# Reading a minibinder's interface with a DUF4926 protein

A tyrosine on a loop, beside strands bearing hydrophobic side chains and glutamates, marks this site on a DUF4926 domain-containing protein from Chitinophagales. A 93-residue minibinder faces it with helices 3 and 4. Every structure and outcome here is a computed expectation, with no laboratory measurement behind it.

Target sequence: MYLYYSLPNMIKALERVYLLEDLTGTAFVKGDVGTVVAVYPNQKGYEVEFFALDGTSLGVETVLAHQVQSANGIKKVLHIDIAA

Starting binder: GKKEELKKELERLYEEVSKSPEKFEKYGEVALALWIIAEPESREERYKAYNALVKFASKKFKGERAYKFMKLARKALRSGDLSYLKMIFELIN

Co-folded model of the target and the binder:
């Protein structure tokens, strides 16, 4: 059973997203959830902030459009804890 | 530590560029945005500053160069290493 996909290029600032793959060179891995801080022109990339469960910021990373997907409208358990 | 030194340097830099109309026009937006991100009054202010940097970088550079600029800015902010800060201002000169 497939979930409805939003187009990756329609992700907006303040939207919740999750990683589709590990971010090389960072502590963030597939499934980690973040908040979009800024959107690059033509939705080619984003600045995404990640948080610990207590709301503490774990930092902002630059991601490409293919590396994330909107968490809105997806009814499944997502990995939201950040590996240290 | 290094982050306190970075905050002091960003404050000093913003004050310096603000005294020169020519420098302010070239560097003022970036200097202010970096200072706000280093010492934000709120999450909203920090996000506005990040958005200002992305807008600046996207207009000043094309494609992946905008991403590299933002990664460099983040390295400066995270490390407190002033050499990254100097590289940022050389790129936008």

Each round makes replacements in the binder and compares the result with the working design, the best so far.

## Helix 4 and its neighbours

Round 1. Suppose the binder takes p.Arg43Asn, p.Tyr67Glu and p.Arg74Asp. Is that an upgrade?

Prediction: No, a large downgrade, with no reliable binding pose. Originally, Arg43 rests on target Phe51, Tyr67 on target Tyr40, Thr62 and Leu64, and Arg74 forms salt bridges with target Glu47 and Glu61. Aspartate may repel those glutamates, though no replacement is isolated here.

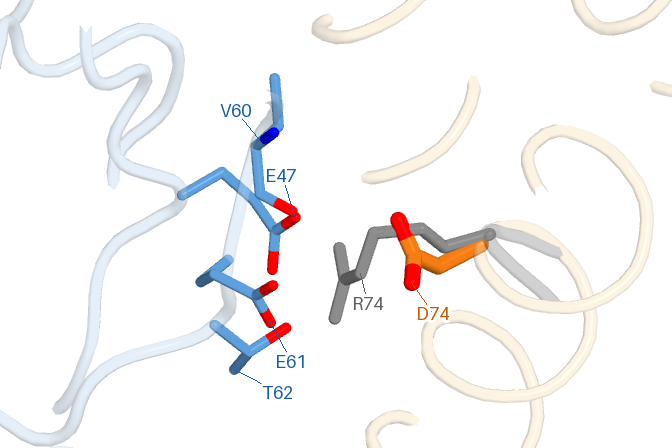
p.Arg74Asp overlaid on the earlier pose near target Glu47, Val60, Glu61 and Thr62, with the old side chain gray, the new orange and target residues blue. Only one of the repeated predictions is pictured each time, with dashes for its possible hydrogen bonds; the text follows the consensus of the predictions, so the two can differ.

Round 2. What's the verdict on p.Tyr67Phe?

Prediction: Unfavourable, with weaker binding. Phenylalanine keeps the packing against target Tyr40, Thr62 and Leu64 and also reaches target Lys44. Only a hydroxyl is removed, and the contacts do not explain the decline.

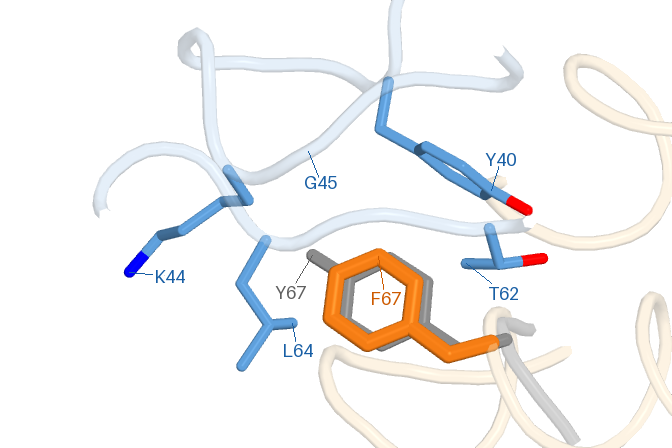
p.Tyr67Phe among target Tyr40, Lys44, Thr62 and Leu64.

Round 3. Good or bad for binding: p.Asn51Phe, p.Val54Glu and p.Arg74Thr?

Prediction: Very bad, and the pose becomes uncertain. Asn51 hydrogen-bonds to the backbone of target Val37, which a phenylalanine side chain cannot do. Glutamate brings charge where Val54 meets target Ala38 and Tyr40, and threonine cannot supply Arg74's salt bridges. Any of these may contribute.

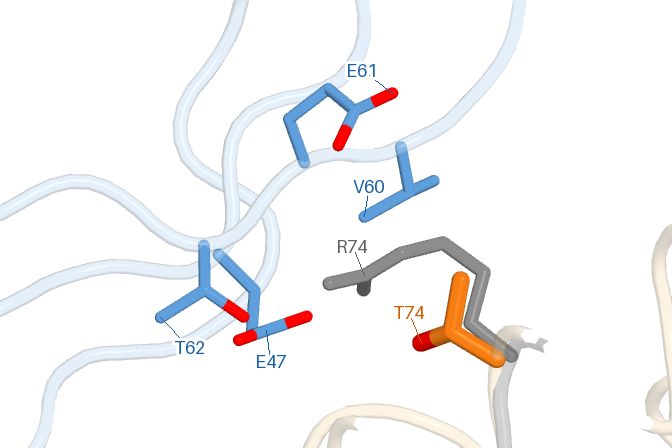
p.Arg74Thr overlaid on the earlier pose near target Glu47 and Glu61.

## Around the target's Tyr40

Round 4. How would binding shift with p.Val54Trp?

Prediction: It would likely weaken sharply, leaving no dependable pose. Valine fits against target Ala38 and Tyr40. Tryptophan is also hydrophobic, so its bulk is the probable problem.

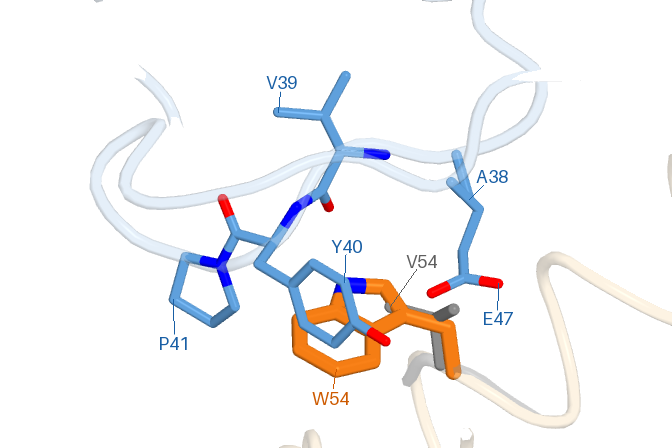
p.Val54Trp overlaid on the earlier pose near target Ala38, Tyr40 and Pro41.

Round 5. Tighter or looser binding after p.Tyr67Val?

Prediction: Much looser, without a clear docking arrangement. The tyrosine ring spans target Tyr40, Thr62 and Leu64, a patch that valine is probably too short to cover.

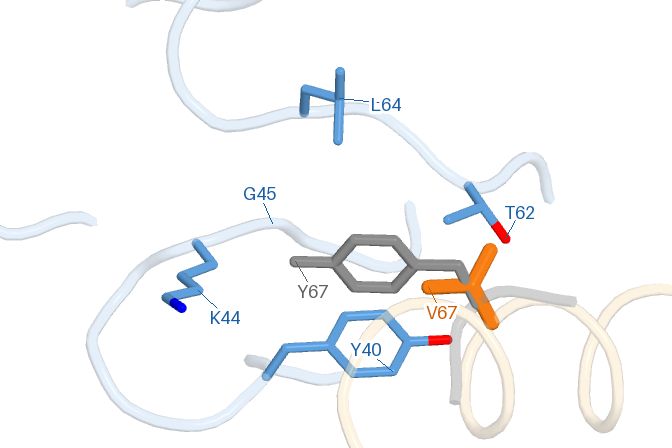
p.Tyr67Val with target Tyr40, Thr62 and Leu64.

Round 6. Would p.Val54Lys, p.Met70Ala and p.Lys71Pro make an upgrade?

Prediction: No, a steep downgrade, and the complex is poorly defined. Lysine adds charge beside target Ala38, while alanine lacks Met70's reach to target Tyr40 and Glu47. Lys71 only grazes target Thr62, but proline could disrupt helix 4. These effects cannot be separated.

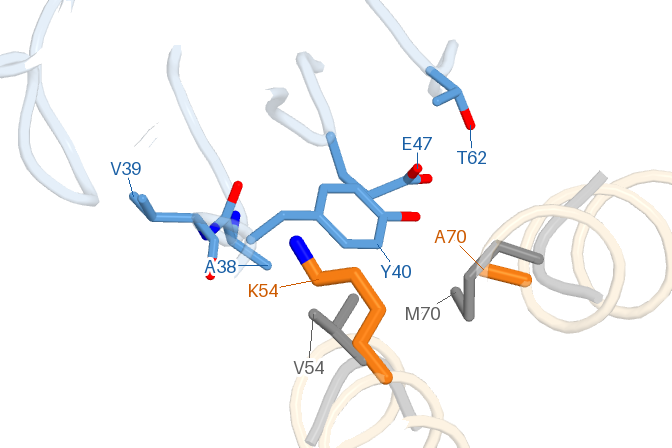
p.Val54Lys and p.Met70Ala overlaid on the earlier pose near target Ala38, Tyr40 and Glu47.

## Helix 3, the preceding loop and position 74

Round 7. What's the verdict on p.Tyr47Arg?

Prediction: Strongly unfavourable, with no trustworthy pose. Tyr47 lies against target Leu14, Val37 and Glu49 and hydrogen-bonds to that glutamate. Arginine could pair with the acid, but probably suits the hydrophobic neighbours poorly.

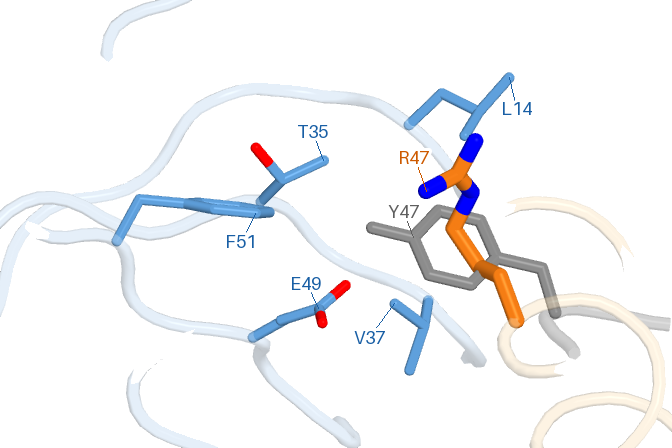
p.Tyr47Arg with target Leu14, Val37 and Glu49.

Round 8. Good or bad for binding: p.Pro40Gly?

Prediction: Good. Neither residue at this binder loop position touches the target consistently, so contacts do not explain the gain. A more flexible loop might help helix 3 settle. The working design takes Gly40.

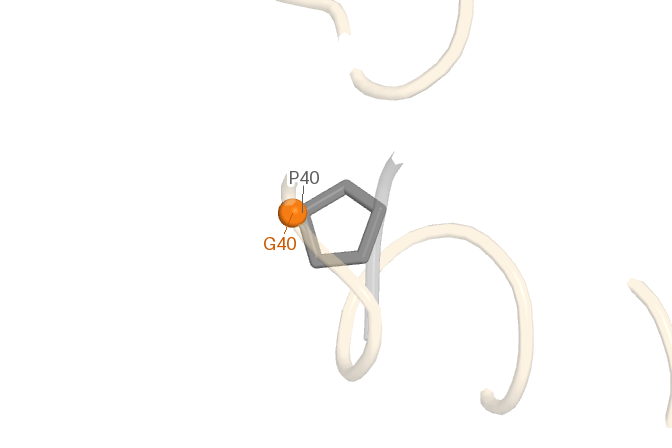
p.Pro40Gly, with no target residue near enough to draw.

Round 9. How would binding shift with p.Arg74Lys?

Prediction: It would probably strengthen. Lysine keeps the salt bridge to target Glu47, the hydrogen bond to Thr62 and the packing on Val60 and Glu61, but gives up arginine's hydrogen bond to the Val60 backbone. Binder Lys71 now leans on target Thr62. A slimmer positive group may fit better, and Lys74 is carried forward.

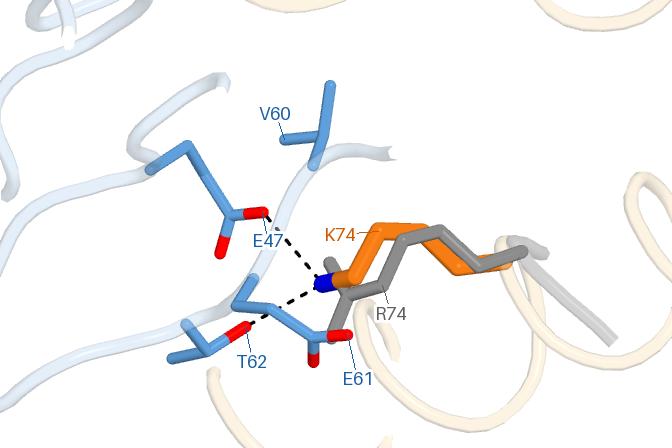
p.Arg74Lys among target Glu47, Val60, Glu61 and Thr62.

## The binder's aromatic contacts

Round 10. Tighter or looser after p.Val54Trp, p.Tyr67Trp and p.Lys74Thr?

Prediction: Far looser, with the pose unresolved. Larger rings replace Val54 and Tyr67 beside target Tyr40, and the positive partner of target Glu47 disappears. Trp54 already fares badly alone, so this says little about Trp67.

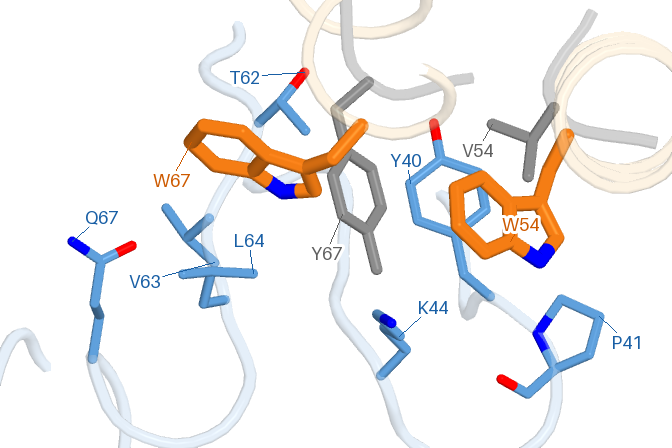
p.Tyr67Trp and p.Val54Trp with target Tyr40, Pro41, Thr62 and Leu64.

Round 11. Suppose p.Arg43Asn, p.Tyr50Asn and p.Tyr67Asn go in. An upgrade?

Prediction: No, a major downgrade, and no convincing pose emerges. Arg43 covers target Phe51, Tyr50 covers target Val37 and Val60, and Tyr67 meets target Tyr40 and Leu64. Short, polar asparagines probably leave these hydrophobic surfaces poorly matched.

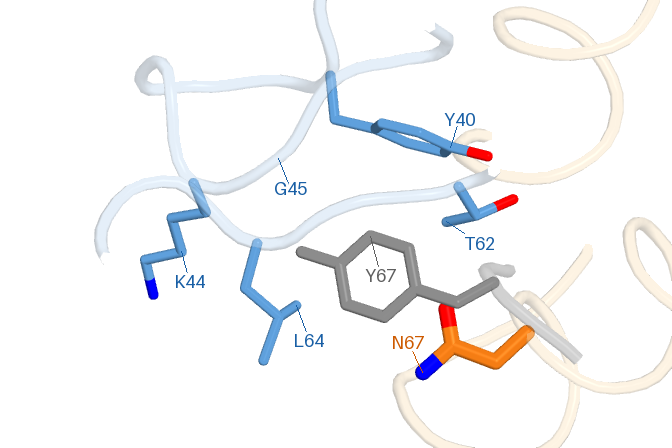
p.Tyr67Asn overlaid on the earlier pose near target Tyr40, Thr62 and Leu64.

Round 12. What's the verdict on p.Asn51Ser, p.Ala66Pro and p.Tyr67Phe?

Prediction: Favourable, as binding improves. Ser51 keeps the hydrogen bond to the backbone of target Val37 but loses the contact with Ala38. Pro66 presses against target Tyr40, which alanine only brushes, and Phe67 adds contact with target Lys44. Phe67 alone is unfavourable in round 2, so context seems to matter and none earns sole credit. All three join the working design.

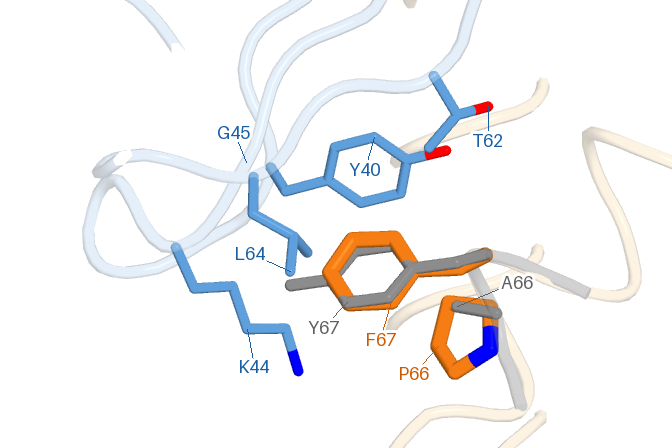
p.Tyr67Phe and p.Ala66Pro beside target Tyr40, Lys44 and Leu64.

Round 13. Good or bad: p.Tyr47Ala, p.Phe67Tyr and p.Lys71Glu?

Prediction: Bad. Ala47 still touches target Leu14 and Val37 but loses Thr35 and Glu49, hydrogen bond included. Tyr67 retains only target Thr62, which Glu71 no longer holds. Binder Pro66 leaves target Tyr40, and binder Met70 leaves target Glu47. New packing of binder Glu44 on target Leu14 apparently cannot compensate.

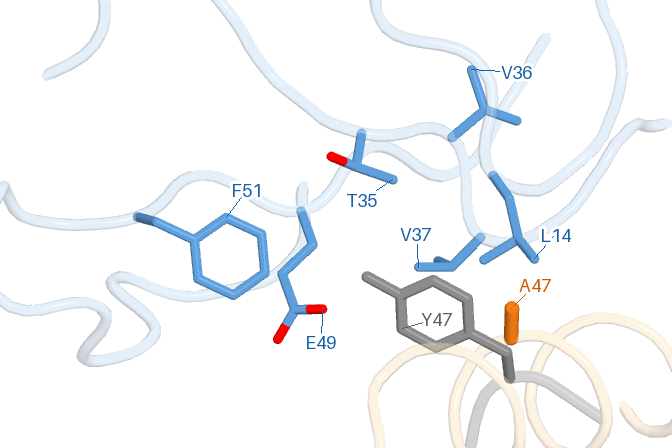
p.Tyr47Ala with target Leu14, Thr35, Val37 and Glu49.

## Along helices 3 and 4

Round 14. How would binding shift with p.Ala49Gln?

Prediction: It would likely weaken greatly. Neither side chain makes lasting contact with the target, so the cause is unclear. Glutamine may crowd the binder's own fold.

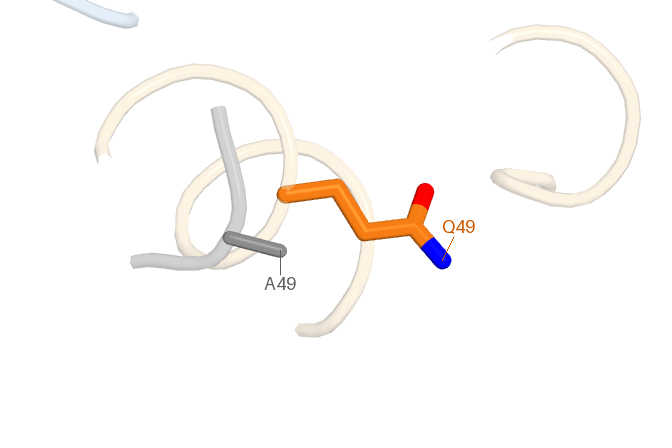
p.Ala49Gln, with no target residue close enough to show.

Round 15. Tighter or looser after p.Tyr50Asn, p.Gly63Ala and p.Lys74Glu?

Prediction: Much looser, with no settled pose. The Tyr50 ring over target Val37 and Val60 is gone, and alanine may strain the loop where Gly63's backbone hydrogen-bonds to target Lys44. Glu74 would also face a like charge in target Glu47. Each is a plausible cause.

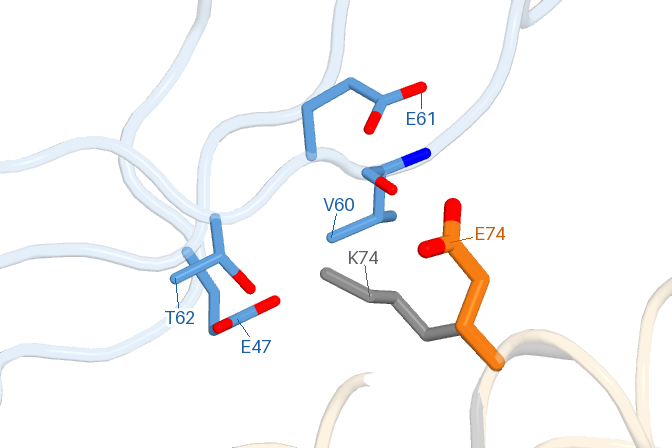
p.Lys74Glu overlaid on the earlier pose near target Glu47 and Glu61.

Round 16. Would p.Met70Glu, p.Lys74His and p.Arg78Leu be an upgrade?

Prediction: No, a severe downgrade, leaving the docking in doubt. Glutamate replaces methionine beside target Glu47, and mostly neutral histidine replaces that acid's lysine partner. Leucine cannot make Arg78's salt bridge to target Glu61 or its hydrogen bond to the Val60 backbone. Together they probably spoil the charge match.

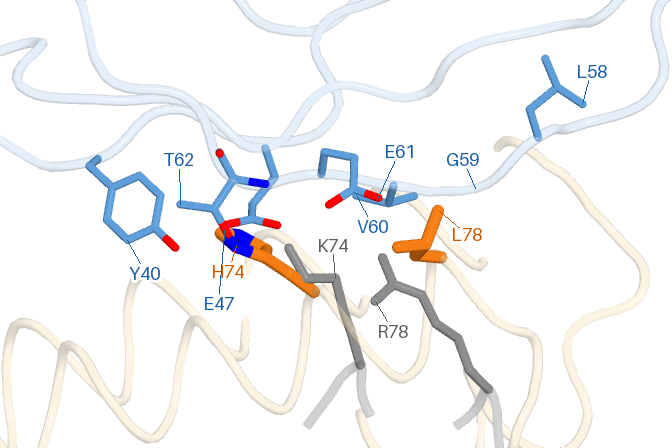
p.Lys74His and p.Arg78Leu overlaid on the earlier pose near target Glu47, Val60 and Glu61.

Round 17. What's the verdict on p.Arg43Asn, p.Arg46Tyr and p.Phe67Val?

Prediction: Very unfavourable, and no pose is credible. The replacements remove the arginines that meet target Phe51 and form a salt bridge with target Glu49, along with the ring beside target Tyr40. Given round 5, Val67 may be enough to explain it.

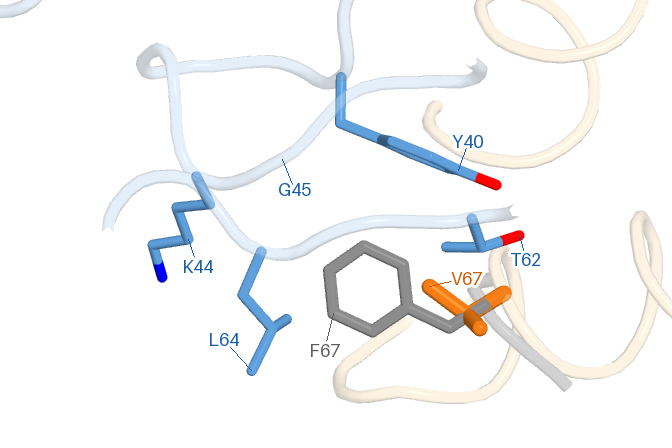
p.Phe67Val with target Tyr40, Lys44, Thr62 and Leu64.

## The whole interface

The best design is that of round 12, carrying p.Pro40Gly, p.Asn51Ser, p.Ala66Pro, p.Tyr67Phe and p.Arg74Lys. It is predicted to bind far better than the start, with a confidently modelled interface.

Final binder: GKKEELKKELERLYEEVSKSPEKFEKYGEVALALWIIAEGESREERYKAYSALVKFASKKFKGERPFKFMKLAKKALRSGDLSYLKMIFELIN

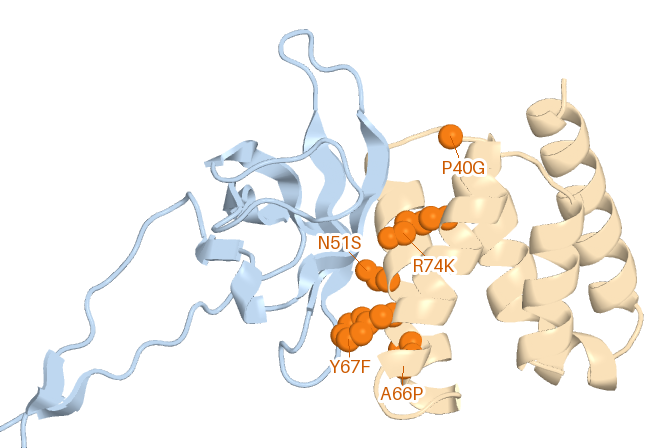
The final complex, with the target pale blue, the binder pale orange and the side chains that differ from the start as orange spheres.

The predictions favour surrounding target Tyr40 with compact Val54, an aromatic ring at binder position 67, Pro66 and Met70. On helix 3, they favour Tyr47 and Tyr50 over the target's hydrophobic strands, and a small polar residue at 51 to bond with the backbone of target Val37. The target's Glu49, Glu47 and Glu61 pair with positive binder residues Arg46, Lys74 and Arg78, respectively, though only position 74 is varied alone.

The clearest things to avoid in the binder are bulk at 54, a short side chain at 67 and arginine at 47. Acids facing the target's glutamates also look risky, although they appear only in combinations. Away from the contacts, the predictions favour glycine over proline at binder position 40 and alanine over glutamine at 49.